# A nanobody interface with tRNA pseudouridine synthase A

The target is tRNA pseudouridine synthase A from Gemmatimonadota, possibly a single domain of it.

Target sequence: MNAVKDNRLKLILHYDGSAFHGWQIQPEERTVQGELEAALEQLTSTHRPVIGSGRTDRGVHATGQVAVASLPNTWQPKKLEKALSAVLPKDIWIKSVEPASPGFHPRYDAVTRTYLYQLGLSSEARSPFHRHWCWPLAKPLEKRLLQSAAGTILGEHSFKAFAKSGQPERGDGCTVHESSWEPWEDLGLMLRVTADRFLHHMVRYLVGTMVDIAGGKRPLEDLPRLLQEPDGKLRTSPPAPPTGLFLHHVTYPARSSVRSSSSTNK

Starting nanobody, numbered sequentially rather than by an antibody scheme: EVQLLESGGGEVQPGGSLRLSCAASGFTFSDYWMHWYRQAPGKQREWVSTISWDGITVYAESVKGRFTISRDNAKNTLYLQMSSLRAEDTAVYYCARPPRLFLEDEVWGQGTLVTVKP

This is the structural model for those sequences.
């Protein structure tokens, strides 16, 4: 038996990351991948590996994570969507299930990823109904400095200074397509950032540094310097907490020709 | 209904110029970042350029200095002025509107073909 006889299905999902030790399965820890694979095994009576578009760290949320799995061909998208809704824990929600091509890889085929970071500036952001979804800083920041800092990272740069570890397979260069702070309800501001790739902890280090800039704890000029001199002595601010971070969207190549070939012109 | 409709593609000689347009409808165009992408036959879709709601522009290195993205918020139209065209610029060009938080989906146009003849 080979993969051609299975359905390769693409899942778009939300999760509340607070009770997970991240996406990636690891020993004795509750993870999003682990819950998905457990649910699929319950439904199919076989182990079904789940591949995600990217790993999210402990406590990081998602409103647009993409995952793929291969299931027996008796499982169609709508059937799986309903079945997963019935068995998954409440902190994971399947937004949609779609067919995927046999060669689709959710990580390697991704063109861009978009993250959102919610920053709570008002005291109301510390309410139990809001603090779970933001960094509840609950103090004023200089908005013009936040916007200037966000603008500094647009385009192609080395982001090595904003990475927790490692040398990624493609080095430390990232191209940022979008970066701006937008209103977040009446509670604060939300960073929107889109890039071709992100390094480990990158958004959290960026936000931490931008917040310190906007709070007057370091000059705006530190940001371009960290980008231009990644091996210098200047260090980022501490990373922002994961409670405000959302993997929001992943952009993929267009499907080459999704035309109805069943139009029986008869 | 949200729609994006590209136009302005065609055949051009190397070194030539084209201007692509993307007519947007069904949403508040002036609130969104907008993108151009391209896809050559047999290749993955490639990001070309982005423009913010207030006019900040970003370009892929391969097109920087040759392409200019712009928008007219009063006409709900996105533009890509392409000059100094090369054979490798041959592709179907797409405009895209990114999604907002939660349940919004990204929107793509149908594409417009640009062919740079050898």
């Amino acid at each position: 038996m080979n993969a051609v006889k299975d359905n390769r299905l693409k899942l778009i999902l939300h999760y509340d990351g607070s009770a997970f030790h991240g996406w990636q399965i690891q020993p004795e820890e509750r993870t999003v991948q682990g819950e998905l694979e457990a649910a699929l095994e319950q439904l199919t009576s076989t182990h079904r590996p789940v591949i995600g578009s990217g790993r999210t760290d402990r406590g990081v949320h998602a409103t647009g994570q993409v995952a793929v799995a291969s299931l027996p061909n008796t499982w169609q998208p709508k059937k799986l969507e309903k079945a997963l809704s019935a068995v998954l824990p409440k902190d994971i929600w399947i937004k949609s299930v779609e067919p995927a091509s046999p060669g689709f890889h959710p990580r390697y085929d991704a063109v861009t990823r978009t993250y959102l970071y919610q920053l709570g500036l008002s005291s109301e952001a510390r309410s139990p109904f809001h603090r779970h979804w933001c960094w509840p800083l609950a103090k004023p920041l200089e908005k013009r400095l936040l916007q200037s800092a966000a603008g500094t990272i647009l385009g192609e740069h080395s982001f090595k200074a904003f990475a927790k570890s490692g040398q990624p397979e493609r080095g430390d260069g990232c191209t940022v397509h979008e970066s701006s702070w937008e209103p977040w309800e009446d509670l604060g501001l939300m960073l929107r950032v889109t890039a071709d790739r992100f390094l480990h902890h990158m958004v959290r280090y960026l936000v931490g540094t931008m917040v310190d800039i906007a709070g007057g704890k370091r000059p705006l000029e530190d940001l371009p310097r960290l980008l231009q001199e990644p091996d210098g002595k200047l260090r980022t601010s501490p990373p922002a907490p994961p409670t405000g971070l959302f993997l929001h969207h992943v952009t993929y190549p267009a499907r080459s020709s999704v035309r109805s070939s069943s139009s029986t012109n008869k | 209904e949200v729609q994006l409709l590209e136009s302005g593609g065609g055949e051009v000689q190397p070194g030539g110029s084209l201007r692509l347009s993307c007519a947007a409808s069904g949403f508040t165009f002036s609130d969104y970042w907008m993108h151009w992408y391209r896809q050559a036959p047999g290749k993955q879709r490639e990001w070309v350029s982005t423009i913010s709601w207030d006019g900040i522009t970003v370009y892929a290195e391969s097109v920087k200095g040759r392409f200019t993205i712009s928008r007219d918020n009063a006409k709900n139209t996105l533009y890509l002025q392409m000059s100094s065209l090369r054979a490798e610029d041959t592709a179907v060009y797409y405009c895209a509107r990114p999604p907002r938080l939660f349940l919004e989906d990204e929107v793509w146009g149908q594409g417009t073909l640009v062919t740079v003849k050898p």

All structures and binding changes described here are computational predictions, not experimental observations.

## CDR1, CDR2 and the middle of CDR3

How does the double mutant p.Thr50Gln/p.Phe102Tyr compare with the starting design, which serves as the reference?

Prediction: Computed binding goes down sharply, and the reference stays. In the starting binder, Thr50 of CDR2 only grazes target His177 and Glu178, while Phe102 of CDR3 rests against target Thr63. The mutant cannot be placed reliably on the target, so its contacts are unknown, and the loss cannot be assigned to either edit.

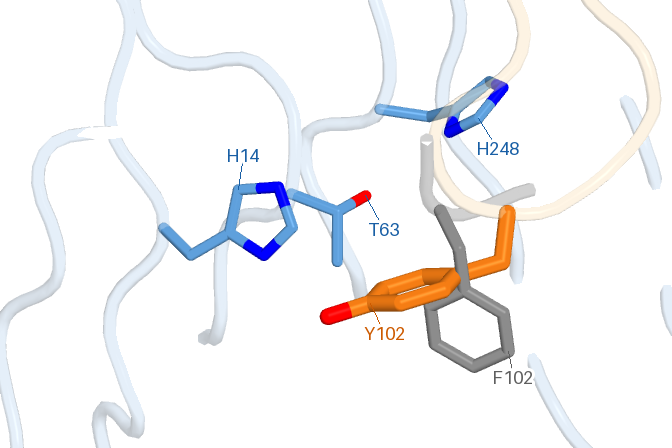
The p.Phe102Tyr edit is overlaid on the reference pose near target His14, Thr63 and His248, with the old side chain gray, the new one orange and target residues blue. Only one of the repeated predictions is pictured each time, with dashes for its possible hydrogen bonds; the text follows the consensus of the predictions, so the two can differ.

What does p.Trp33Arg do in CDR1?

Prediction: The mutant is expected to be a much weaker binder and is dropped. Binder Trp33 lies against target Leu154, Glu178, Ser179 and Ser180, whereas the arginine version has no dependable placement. This patch probably suits a broad ring better than a flexible, charged chain, even with a glutamate nearby.

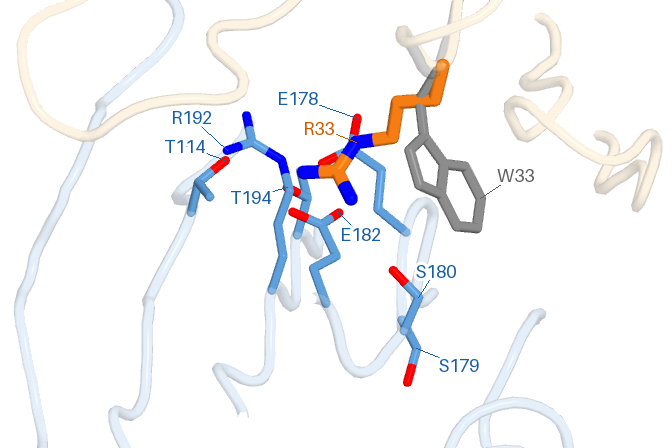
The p.Trp33Arg edit is overlaid on the reference pose beside target Glu178, Ser179 and Ser180.

How does p.Ile56Arg fare in CDR2?

Prediction: Predicted affinity rises, and this mutant becomes the reference. Binder Ile56 only brushes target Leu154, but Arg56 hydrogen-bonds to the backbone of target Ser179. The longer side chain, tipped with hydrogen-bond donors, plausibly reaches a polar partner that isoleucine cannot use.

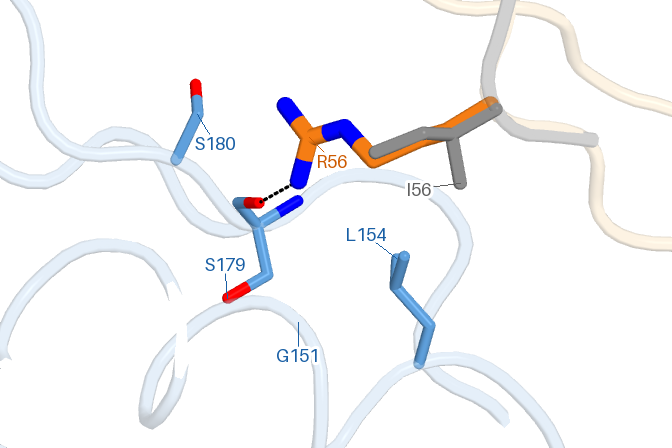
The p.Ile56Arg edit is shown with target Gly151, Leu154, Ser179 and Ser180.

What follows from p.Arg100Tyr in CDR3?

Prediction: Computed binding goes down, so the binder keeps Arg100. That arginine makes only marginal contact with target Glu182, Arg192 and His248. Tyrosine sits against the first two and hydrogen-bonds to Glu182, and binder Trp33 gains contact with target Leu154. However, the backbone of binder Leu103 loses its hydrogen bond to target Lys95. A cost elsewhere in the loop may outweigh the added contacts.

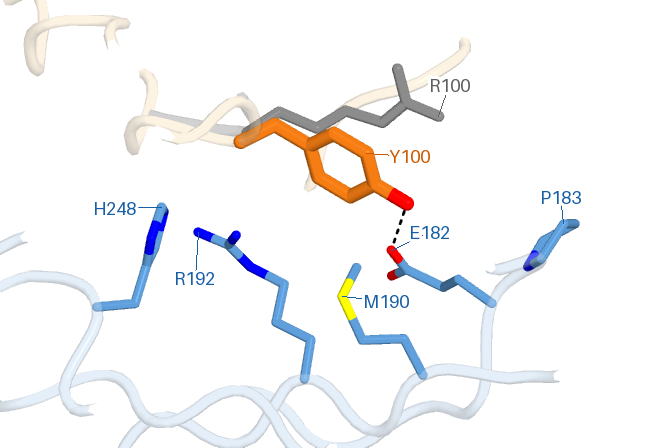
The p.Arg100Tyr edit is shown with target Glu182, Arg192 and His248.

What happens when p.Trp53Tyr/p.Leu101Ser changes CDR2 and CDR3 together?

Prediction: The mutant is expected to be a stronger binder, and both edits enter the reference. Before and after, binder position 53 only skims target Ser180 and Glu182, and position 101 skims target His248. The differences lie elsewhere. The backbones of binder Arg100 and Phe102 gain hydrogen bonds to target Arg192 and Lys95, respectively, and binder Glu106 gains one to the backbone of target Tyr252. Binder Leu103 gives up its contact with target Trp93 and its backbone bond to Lys95, while binder Arg45 loses contact with target Ala254. CDR3 may be settling into a better fit, but neither edit can be credited alone.

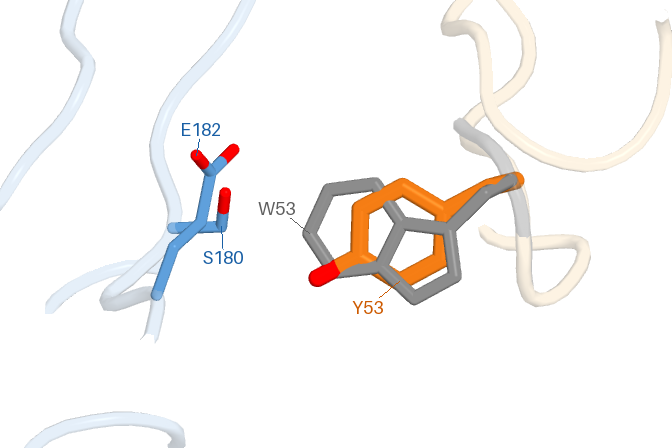
The p.Trp53Tyr edit is shown with target Ser180 and Glu182.

## Around target Lys95 and Glu178

What is the effect of placing a charge in CDR3 with p.Phe102Arg?

Prediction: Predicted affinity falls steeply, and the edit is discarded. In the reference, binder Phe102 nestles against target His14 and Thr63, and its backbone bonds to target Lys95. No trustworthy complex emerges for the mutant. Losing the ring is a likely cause, and a positive charge near that lysine could add to the cost.

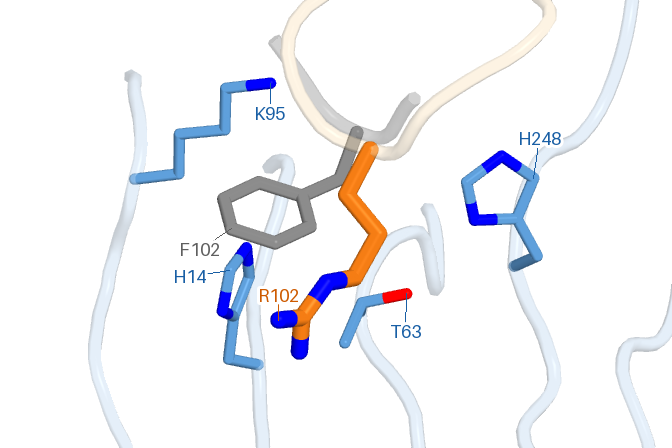
The p.Phe102Arg edit is overlaid on the reference pose near target His14, Thr63, Lys95 and His248.

How does the binder respond to p.His35Asn in CDR1?

Prediction: Computed binding goes down by a wide margin, leaving the reference unchanged. Binder His35 both presses against target Glu178 and hydrogen-bonds to it, while the mutant's placement is uncertain. Asparagine can also donate a hydrogen bond, but it may lack the reach and shape needed here.

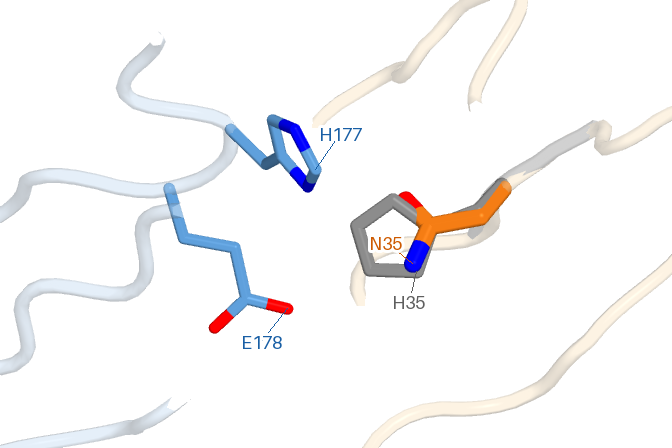
The p.His35Asn edit is overlaid on the reference pose beside target His177 and Glu178.

What does p.Pro98Ala do near the start of CDR3?

Prediction: A much weaker binder is expected, so Pro98 stays. This binder proline sits against target Glu178, and the alanine mutant gives no reliable pose for comparison. Because proline restricts the backbone, the edit may loosen the loop as well as shrink the contact surface.

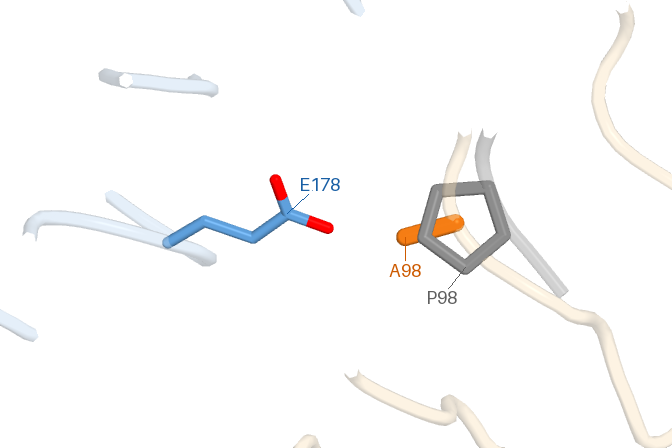
The p.Pro98Ala edit is overlaid on the reference pose next to target Glu178.

How does shortening a CDR3 side chain with p.Leu103Val turn out?

Prediction: Predicted affinity is essentially unchanged, and the reference keeps Leu103. Both leucine and valine make only glancing contact with target Lys95, which suggests that the extra length contributes little.

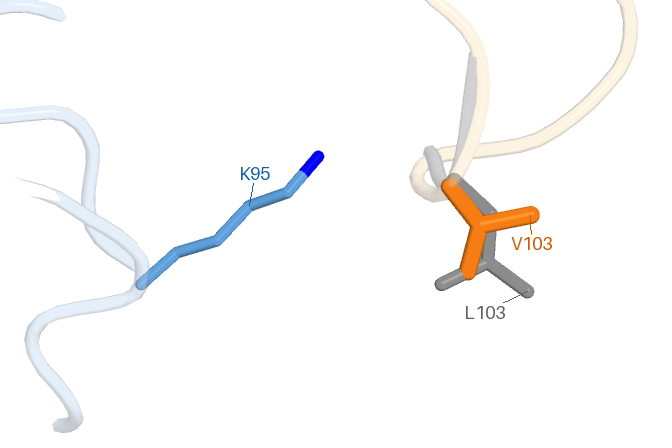
The p.Leu103Val edit is shown with target Lys95.

What about a small polar side chain, introduced by p.Phe102Ser?

Prediction: Computed binding goes down heavily, and the mutant is set aside. The edit removes the ring that meets target His14 and Thr63. Serine could in principle keep the backbone bond to target Lys95, but no credible placement is found. Since arginine fares similarly, the missing ring is the simplest shared explanation.

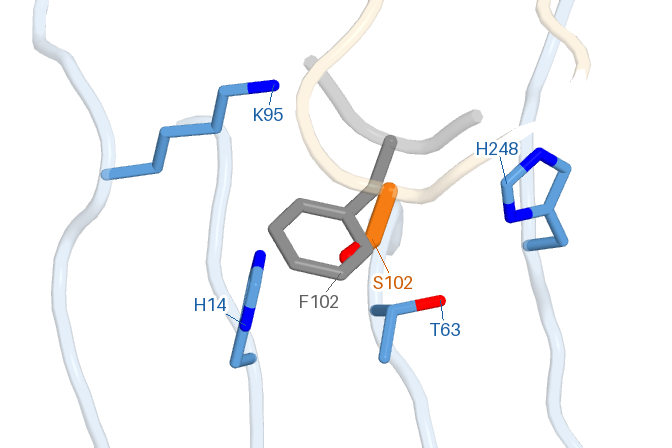
The p.Phe102Ser edit is shown with target His14, Thr63, Lys95 and His248.

How do the bulkier side chains of p.His35Tyr/p.Pro98Ile compare with the reference?

Prediction: Predicted affinity falls a long way, and neither edit is kept. Binder His35 and Pro98 both contact target Glu178, the histidine also through a hydrogen bond, and the mutant's contacts cannot be established. The two effects are not separable. Together with the single edits at these positions, the result suggests a closely fitted site.

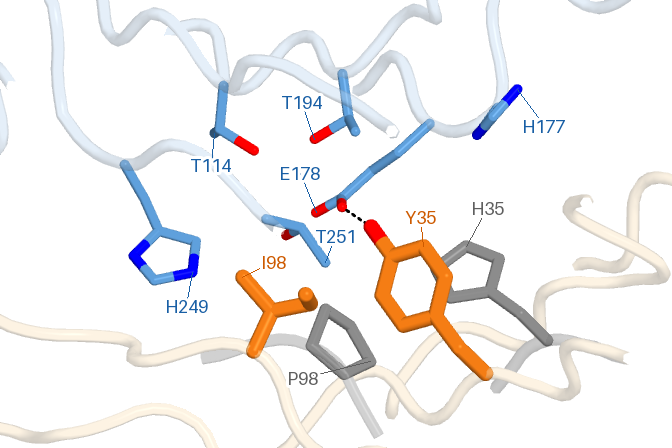
The p.His35Tyr/p.Pro98Ile edits are overlaid on the reference pose near target His177, Glu178, His249 and Thr251.

## The target's His249 strand and the CDR2 edge

What does p.Glu106Asp do toward the end of CDR3?

Prediction: Computed binding goes up, making this mutant the reference. Binder Glu106 hydrogen-bonds to target His249 and the backbone of target Tyr252, and leans on target Thr251. Asp106 gives up the backbone bond but lies against both His249 and Thr251 and hydrogen-bonds to each. With the same charge on a shorter chain, aspartate seems to hold its carboxylate at a better distance from this pair.

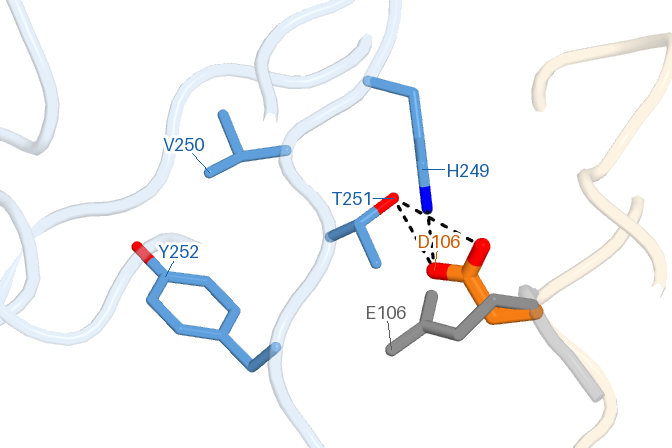
The p.Glu106Asp edit is shown with target His249, Val250, Thr251 and Tyr252.

What happens when p.Arg56Ile restores the starting residue in CDR2?

Prediction: The mutant is expected to be a far weaker binder, so Arg56 remains. In the current reference, binder Arg56 only brushes target Gln147 and Gly151, without its earlier bond to target Ser179. Ile56 has no consistent target contact, and the binder adopts a different pose. Arginine is again favored, although its faint contacts do not explain the size of the effect.

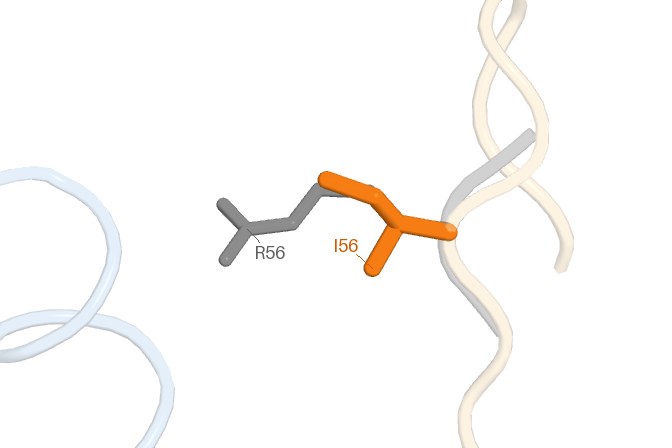
The p.Arg56Ile edit is shown with the old binder overlaid on the new pose and no target residue near enough to draw.

How does p.Asp106Pro affect the design?

Prediction: Predicted affinity falls sharply, and the reference holds. Binder Pro106 still touches target His249, but it loses aspartate's hydrogen bonds to target His249 and Thr251, along with the packing against Thr251. Those losses probably matter, and proline may also distort the loop.

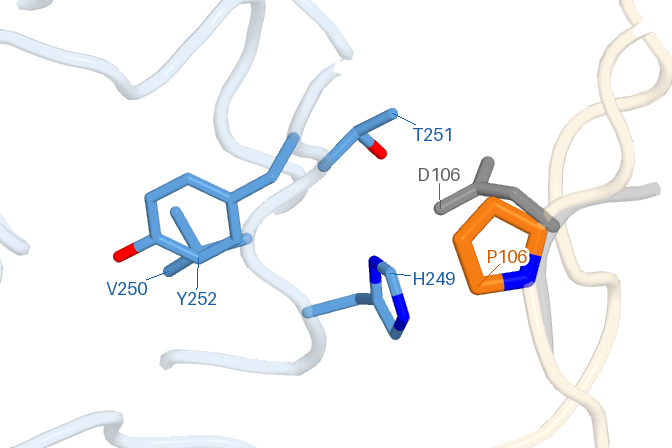
The p.Asp106Pro edit is shown with target His249, Val250, Thr251 and Tyr252.

What is the result of the CDR3 pair p.Ser101Tyr/p.Asp106Glu?

Prediction: Computed binding goes down greatly, and neither edit is carried forward. Binder Tyr101, like serine, hardly reaches target His248. Binder Glu106 keeps the hydrogen bond to target His249 and the packing against target Thr251, but loses the bond to Thr251 and the packing against His249. Binder Arg45 and Leu103 gain contact with target Pro253 and Lys95, respectively, while binder Phe102 loses its backbone bond to that lysine. The earlier comparison of the two acids suggests that glutamate contributes to the drop, but tyrosine's share is unknown.

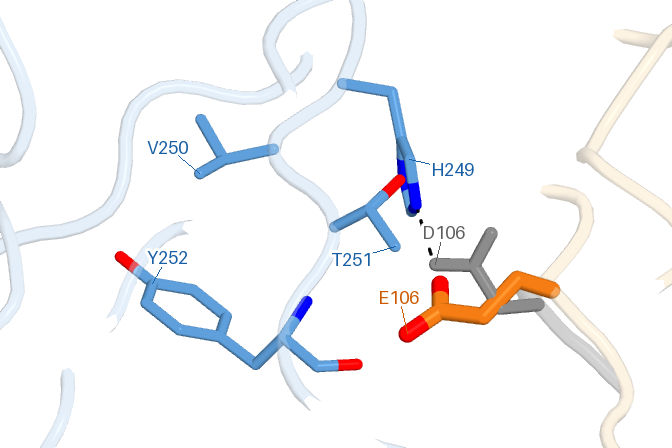
The p.Asp106Glu edit is shown with target His249, Val250, Thr251 and Tyr252.

How does an aromatic side chain fare in p.Asp106Tyr?

Prediction: A much weaker binder is expected, and the reference keeps Asp106. Binder Tyr106 still lies against target His249 and Thr251 but hydrogen-bonds to neither. Binder Trp108 also trades contact with target Pro253 for contact with Thr251. Packing alone apparently cannot replace aspartate's polar interactions.

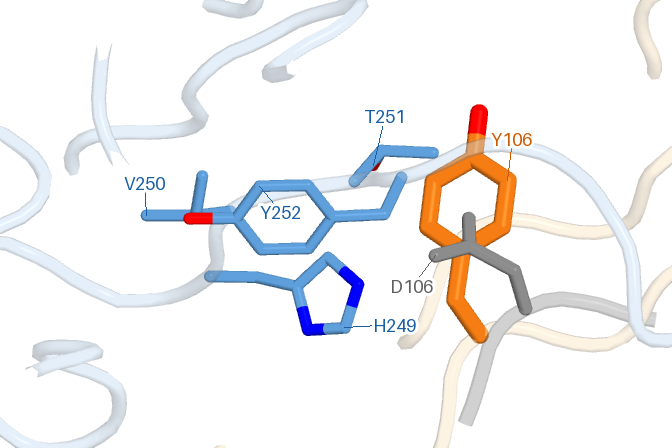
The p.Asp106Tyr edit is shown with target His249, Val250, Thr251 and Tyr252.

## The whole interface

The best design overall carries p.Trp53Tyr/p.Ile56Arg/p.Leu101Ser/p.Glu106Asp. Its predicted affinity is far above that of the start, and its interface is modelled with confidence.

Final sequence: EVQLLESGGGEVQPGGSLRLSCAASGFTFSDYWMHWYRQAPGKQREWVSTISYDGRTVYAESVKGRFTISRDNAKNTLYLQMSSLRAEDTAVYYCARPPRSFLEDDVWGQGTLVTVKP

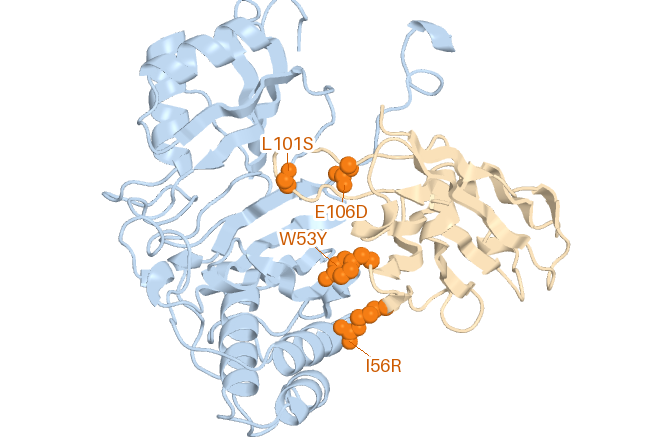
The whole final complex is shown with the target pale blue, the binder pale orange and the side chains that differ from the start as orange spheres.

The predictions favor a binder that fits closely around target Glu178, with a broad aromatic ring at Trp33, a hydrogen-bonding ring at His35 and a rigid residue at Pro98. They also favor the ring of binder Phe102 against target His14 and Thr63, and a short acid, binder Asp106, bonded to target His249 and Thr251. Arginine is preferred to isoleucine at binder position 56 despite its light contact, while binder Tyr53 and Ser101 are supported only as a pair.

In the modelled complex, the CDR3 backbone also bonds to target Arg192 and Lys95. Framework aromatics extend the surface, with binder Tyr37 on target Val111, binder Trp47 on target Thr175 and His177, and binder Trp108 along target Tyr252 to Ala254, although no mutant tests these positions.

The predictions argue against arginine at binder position 33, arginine or serine at 102, tyrosine at 100, and the replacements tried at 35 and 98. At binder position 106, they disfavor a longer acid or a side chain that keeps contact with the target but gives up the hydrogen bonds.